Choosing VHH side chains against a TonB family protein, one swap at a time

The target is a TonB family protein from Rhodobacterales, possibly a single domain of it, and the binder is a nanobody (VHH).

Target sequence: SASAGRAAARYPQAVNRHLSRLRRPSARFDGAAVIAFTVGPGGGLAALGVARSSGSAEFDGLALEHLRRAVPFPDPPPGAQLSYSVTVRGR
Starting nanobody, the first reference: QVQLVESGGGLVQPGGRLRLSCAASGFTGTPLLMQWYRQSPGTERELVAAIMDNGNFTDYGDSVKGRFTISRDNAKTTVYLEMNSLKPEDTATYYCSAFVGTRTYWGRGTQVTVSS

This is the structural model for those sequences.
């Protein structure tokens, strides 16, 4: 229905808002990693991986942990986009 | 059993074009991320291109940006690499990878040789 479609269309903003509320990793690293993830039922992580390495395995690991700390995400409504990427910066 | 099979490699002259394909099988669902890497003897494997399951993220290595295009067909679980304006420096073994859940799977690679 139209109501279900509106909830699904607004879900990406809910994901972005959820991530923006987290404290950023406090790392003195001049770079960034791009992390891809899939939100699963109940707001868990169904998939998680490094889409673009920062060049530092240590920082990539911190970036992955940043995403793990975001669980639980808002519960996705039916039809919502579930896969996202985010840039995690050291500074 | 998960398998990734690359194809489309070969010998091509400078300025030429090739299209690589990588078909994935042996799992259910859609890989979150599919990527192309390449490696020349004596070098580390380097990222060539990446694409997310919904197409909302693509990325390219600096040396191929503007010349190569990644795409995917989720119905066939296949990723493609269109390679244009090929240079001798693009000579390498090209590997496909796929992220499924938290696991990364690799193909055996396909050889691309750009030579006069």

Both the structures and the outcomes below are computed: every result is a predicted change in binding, and none was measured. Residues are numbered sequentially along each chain as shown, not by an antibody scheme.

The first trial was L32P, in CDR1. It underperformed the reference in silico by a wide margin, so Leu32 stayed. Leu32 sat against Ala36, Phe37, Ala47 and Leu48 of the target, a greasy patch on its strands. Pro32 could not be placed with any confidence. Proline is smaller and more rigid than leucine, so it probably could not fill the same space.

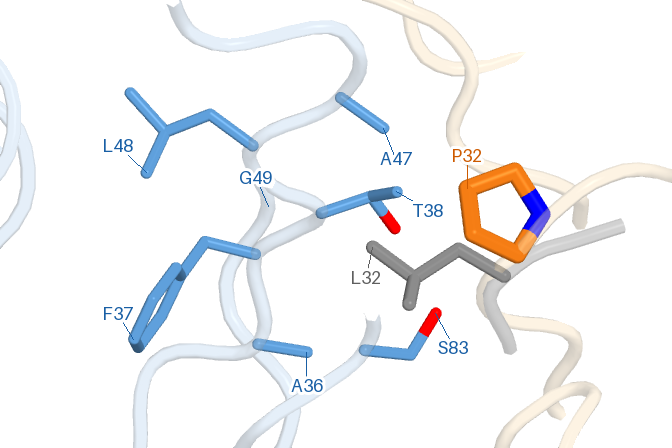
Close-up of L32P near target residues Ala36, Phe37, Ala47 and Leu48, with the old side chain in gray, the new one in orange and the target in blue. Only one of the repeated predictions is pictured each time, with dashes for its possible hydrogen bonds; the text follows the consensus of the predictions, so the two can differ.

Next came Q35V, also in CDR1. Predicted affinity was lower, and the reference was kept. The Gln35 side chain had hydrogen-bonded to the backbone of the target's Ala51. Val35 showed no lasting contact with the target. Valine's side chain cannot hydrogen-bond, which is the likely reason for the loss.

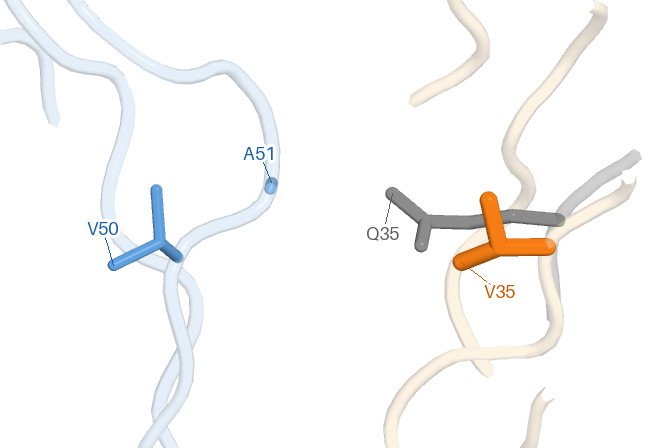
Close-up of Q35V near target residues Val50 and Ala51.

The swap in the third trial was F99I, in CDR3. It outperformed the reference by a wide margin in silico and became the new reference, so Ile99 was carried forward. Both side chains rested on the target's Gly49. Elsewhere, the binder's Leu47 now touched Arg52 of the target, and the backbone of its Tyr60 hydrogen-bonded to that same arginine. The smaller isoleucine may simply suit the space over a glycine better than a bulky ring does.

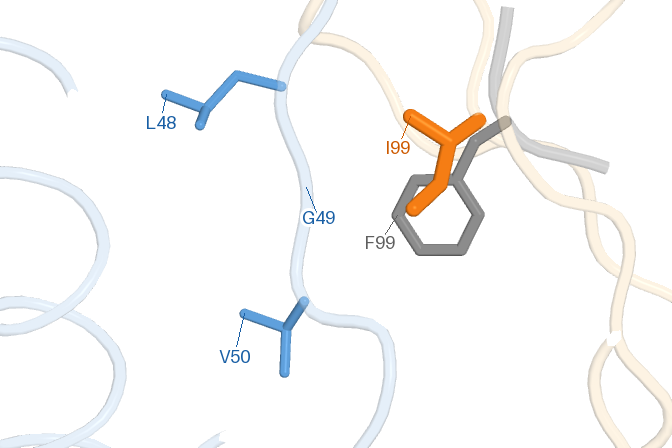
Close-up of F99I near target residues Leu48, Gly49 and Val50.

L32F then put an aromatic ring at the CDR1 position from the first trial. Predicted affinity was much lower, so Leu32 stayed. Phe32 still touched Ala36, Phe37, Ala47 and Leu48. Around it, Gln35 gained a hydrogen bond to the backbone of Val50, Met52 reached Ala36, and Asp62 paired with Arg52. Against that, Asp53 and Asn54 lost their hydrogen bonds to Ser83, and Asn56 lost its bond to Gln81. The larger ring may have disturbed the neighboring loop, though the contacts do not prove it.

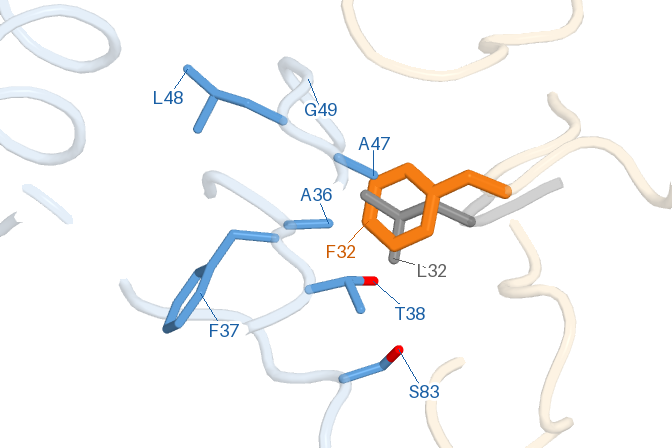
Close-up of L32F near target residues Ala36, Phe37, Ala47 and Leu48.

In G29S, a small polar side chain was added near the start of CDR1. The prediction was about level with the reference, which was kept. Neither Gly29 nor Ser29 had a lasting contact with the target, so a small effect is unsurprising. The contact between Leu47 and Arg52 disappeared, with no visible cost.

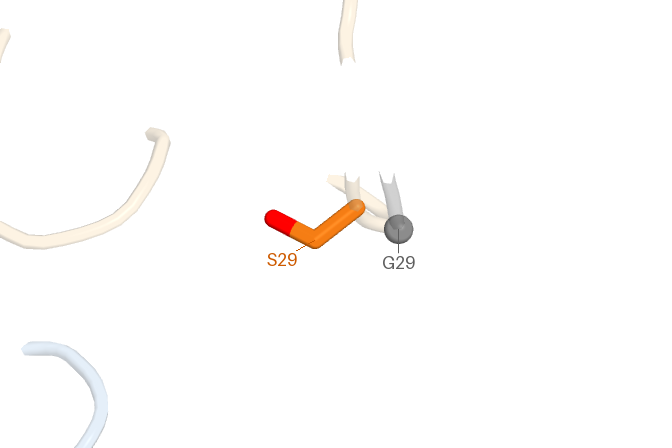
Close-up of G29S, where no target residue is close enough to be drawn.

T30V was tried right next door. It too came out roughly even with the reference, and Thr30 stayed. Neither side chain kept a contact with the target, so trading a polar group for a greasy one here had little to act on.

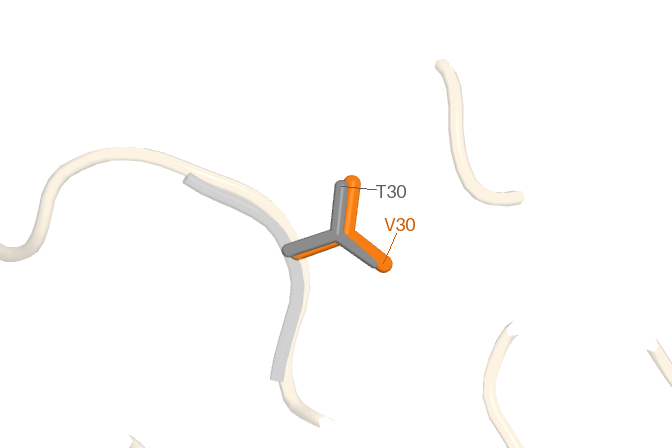
Close-up of T30V, where no target residue is close enough to be drawn.

F57K, in CDR2, swapped an aromatic side chain for a charged one. It underperformed badly in silico, and Phe57 was retained. Phe57 had covered Val34, Ala51 and Ser85 of the target, whereas Lys57 only grazed Ser85. Asn56 also lost its hydrogen bond to Gln81. A charged lysine is probably a poor match for a surface containing valine and alanine.

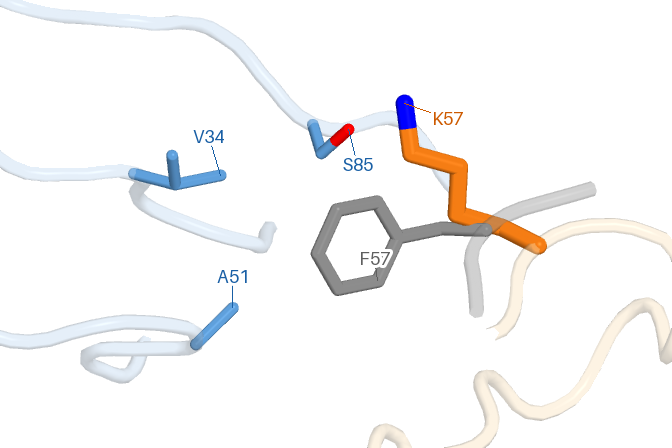
Close-up of F57K near target residues Val34, Ala51 and Ser85.

Two CDR3 swaps were then made together, I99M and T102E. The pair neither raised nor lowered predicted affinity noticeably, and the reference did not change. Met99 touched Val50 as well as Gly49. Glu102 lay against Leu48, where Thr102 had made only slight contact, and formed a salt bridge with the target's Arg68. Meanwhile Leu32 lost its contact with Leu48, and both Leu47 and the Tyr60 backbone let go of Arg52. The gains and losses may have offset each other, but the trial cannot separate the two swaps.

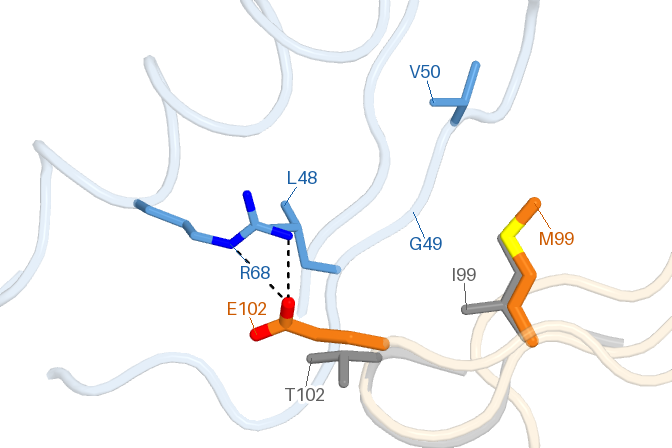
Close-up of I99M and T102E near target residues Leu48, Gly49, Val50 and Arg68.

Another CDR3 pair followed, G101K with T104Q. Predicted affinity was higher, and both swaps were carried forward, giving a reference with Ile99, Lys101 and Gln104. The contacts explain little of this. Residue 101 kept its backbone-to-backbone hydrogen bond with Leu48, and residue 104 had no lasting target contact before or after. The one gain was elsewhere, where Leu33 now also touched Ala36. Which of the two swaps helped is unknown.

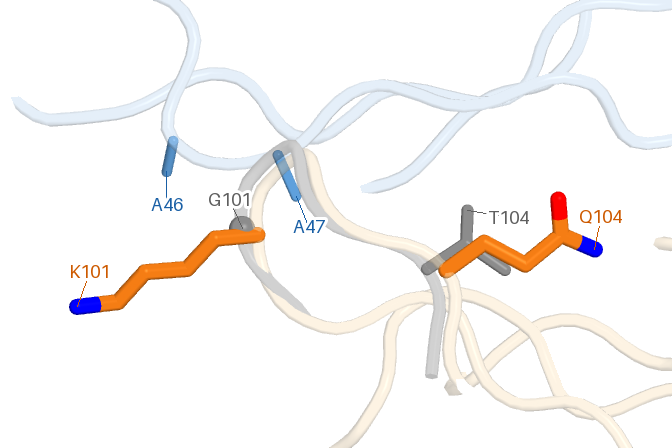
Close-up of G101K and T104Q near target residues Ala46 and Ala47.

F57I and D59N were tested together in CDR2. The double swap fell far below the reference in silico, so Phe57 and Asp59 stayed. Ile57 did little more than brush Ser85, losing Val34 and Ala51. Asn59 lay against Ala51 and Arg52 but no longer had the salt bridge that Asp59 made with Arg52. Asparagine is uncharged, so that loss follows directly from the swap. Hydrogen bonds from Asn56 to Gln81 and from the Tyr60 backbone to Arg52 also went, while Met52 gained Ala36. The blame cannot be divided between the two swaps.

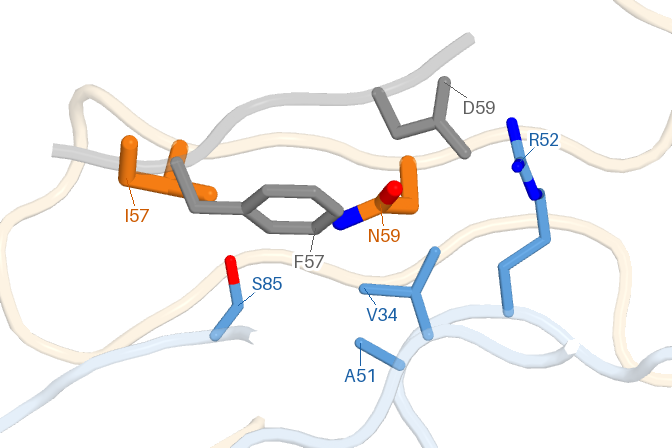
Close-up of F57I and D59N near target residues Val34, Ala51, Arg52 and Ser85.

L33G removed a whole side chain from CDR1. Predicted affinity was much lower, and Leu33 stayed. Leu33 had rested on Ala36 and Ala51, while Gly33 had no reliable placement. With no side chain, glycine cannot supply the greasy contact leucine made, which probably accounts for much of the drop.

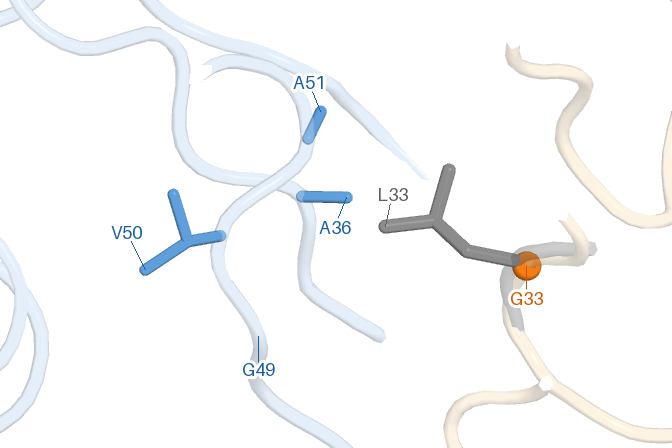
Close-up of L33G, with the variant laid onto the earlier design's pose, near target residues Ala36, Gly49, Val50 and Ala51.

The next trial joined N54R in CDR2 to K101S in CDR3. The combination underperformed the reference, and neither swap was kept. The Asn54 side chain had hydrogen-bonded to the backbone of Ser83, and Arg54 found no lasting partner. Ser101 preserved the backbone hydrogen bond with Leu48. Asn56 switched its hydrogen bond from Gln81 to the backbone of Ser83, Met52 gained Ala36, and Leu33 lost it. The broken bond at residue 54 is a plausible factor, but a cost from losing Lys101 cannot be ruled out.

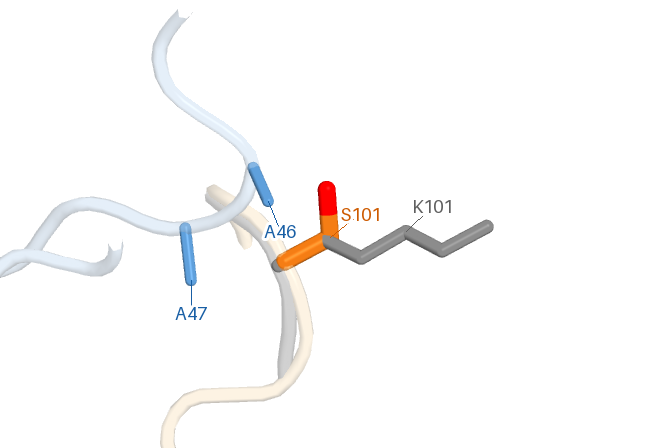
Close-up of K101S, one of the two swaps in this trial, near target residues Ala46 and Ala47.

T102W placed a large aromatic side chain in CDR3. It ran about even with the reference, which stayed as it was. Thr102 had only skimmed Leu48, while Trp102 covered both Ala46 and Leu48. Leu33 lost Ala36 at the same time, which may have canceled the benefit.

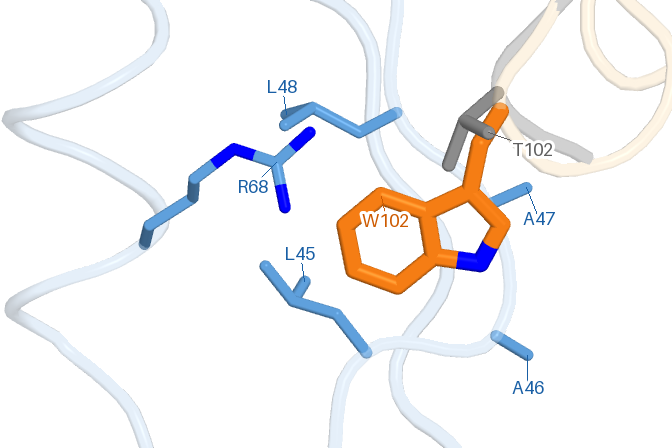
Close-up of T102W near target residues Ala46, Leu48 and Arg68.

F57L went back to CDR2 with a smaller greasy side chain. There was no real difference in predicted affinity, and Phe57 was kept. Leu57 stayed near Val34, Ala51 and Ser85, though its contact with each was slight. Leucine is still hydrophobic, which may be why it was tolerated.

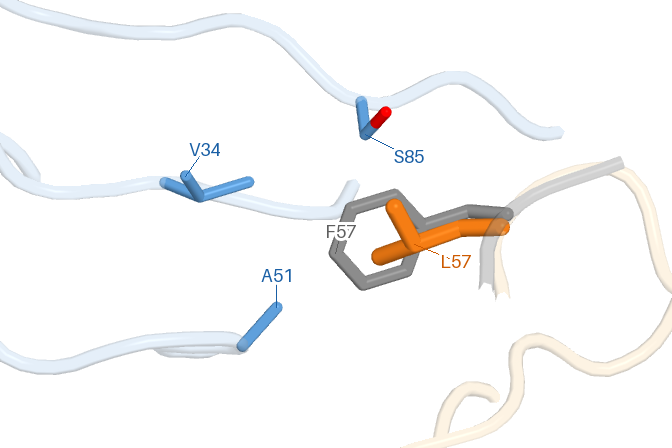
Close-up of F57L near target residues Val34, Ala51 and Ser85.

L33F and F57G were paired across CDR1 and CDR2. The pair did far worse than the reference in silico, and both original residues stayed. Neither Phe33 nor Gly57 could be placed reliably, so the contacts of Leu33 with Ala36 and Ala51, and of Phe57 with Val34, Ala51 and Ser85, were no longer supported. Glycine offers no side chain to cover that surface, but the share owed to each swap is unknown.

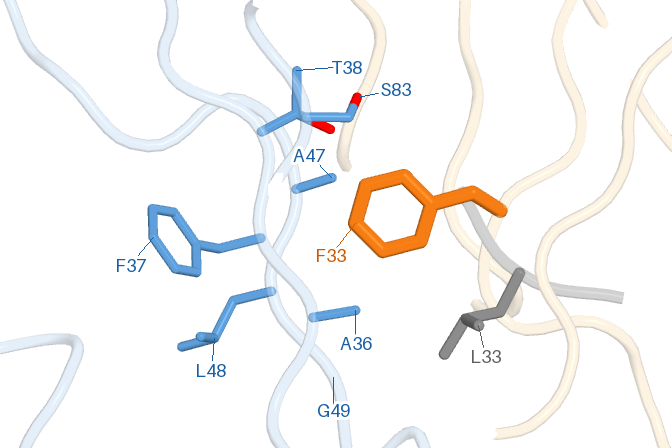
Close-up of L33F, one of the two swaps in this trial, near target residues Ala36, Phe37 and Gly49.

N54Y and N56Y put two tyrosines into CDR2. Predicted affinity dropped sharply, and both asparagines were retained. Asn54 had bonded to the Ser83 backbone and Asn56 to Gln81. Tyr54 merely brushed Ser83, and Tyr56 had no stable contact. Met52 gained Ala36 and Ser85, evidently not enough to compensate. The bulkier tyrosines probably fit this polar edge less well than the compact asparagines.

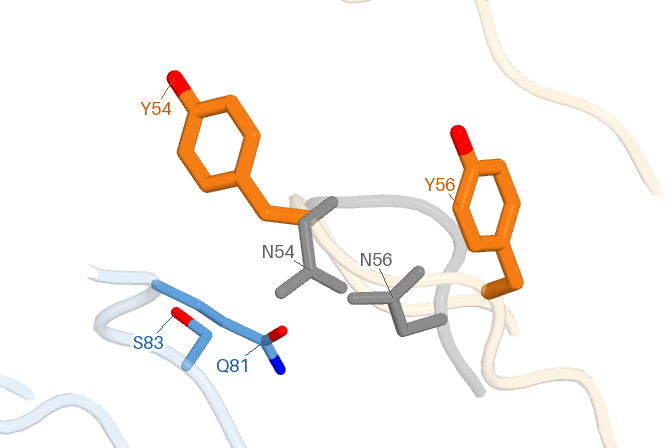
Close-up of N54Y and N56Y near target residues Gln81 and Ser83.

L32F was then repeated, this time on the reference carrying Ile99, Lys101 and Gln104. Once more it underperformed by a wide margin, and Leu32 stayed. Phe32 again kept Ala36, Phe37, Ala47 and Leu48. Nearby, Leu33 exchanged Ala51 for Gly49, Gln35 lost its bond to the Ala51 backbone, and Met52 traded Tyr84 for Ala36, while Ala50 gained Ala51. The extra bulk may have shifted its neighbors, since its own contacts were intact.

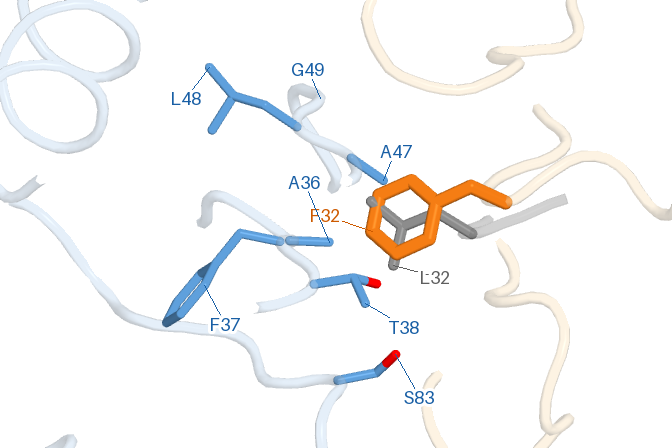
Close-up of L32F on the later reference, near target residues Ala36, Phe37, Ala47 and Leu48.

The last trial combined L33Q in CDR1 with A50Y in CDR2. It landed far below the reference in silico, and neither swap was adopted. Leu33 had covered Ala36 and Ala51, and Ala50 had lightly touched Ala51. Neither Gln33 nor Tyr50 had a dependable position. Polar glutamine is a doubtful match for those alanines, but the effect of Tyr50 cannot be separated out.

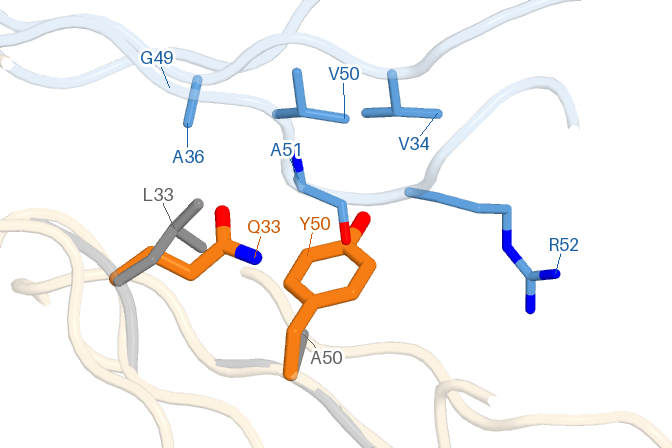
Close-up of L33Q and A50Y, with the variant laid onto the earlier design's pose, near target residues Ala36, Val50 and Ala51.

The best design overall is therefore the start plus F99I, G101K and T104Q, with much higher predicted affinity than the starting nanobody.

Final sequence: QVQLVESGGGLVQPGGRLRLSCAASGFTGTPLLMQWYRQSPGTERELVAAIMDNGNFTDYGDSVKGRFTISRDNAKTTVYLEMNSLKPEDTATYYCSAIVKTRQYWGRGTQVTVSS

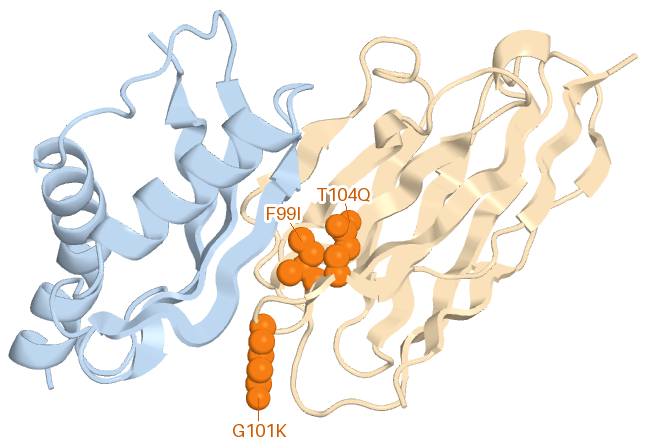
The whole final complex, with the target in pale blue, the binder in pale orange, and the side chains that differ from the start as orange spheres.

What do the predictions favor against this target? Its strands offer a greasy surface, and CDR1 should meet it with leucine at 32 and 33. At 32, both proline and phenylalanine cost a lot, so greasiness alone is not enough. At 33, glycine alone was very costly, while phenylalanine and glutamine failed only in company. Position 35 wants a side chain that can hydrogen-bond to the strand backbone, as glutamine does.

In CDR2, position 57 favors a sizable greasy side chain: phenylalanine or leucine served, and lysine did not. Asparagines at 54 and 56 suit the polar edge at Ser83 and Gln81, although their replacements were only tested in pairs. Aspartate at 59 is a sensible partner for Arg52, but its value was never isolated.

In CDR3, isoleucine over Gly49 was strongly preferred to phenylalanine. Lysine at 101 and glutamine at 104 helped as a pair, for reasons the contacts do not show. Position 102 looks permissive, and new contacts there brought no predicted gain. Positions 29 and 30 seem to matter little. Above all, avoid proline, extra bulk or lost greasy contact at the CDR1 leucines, and charge at 57.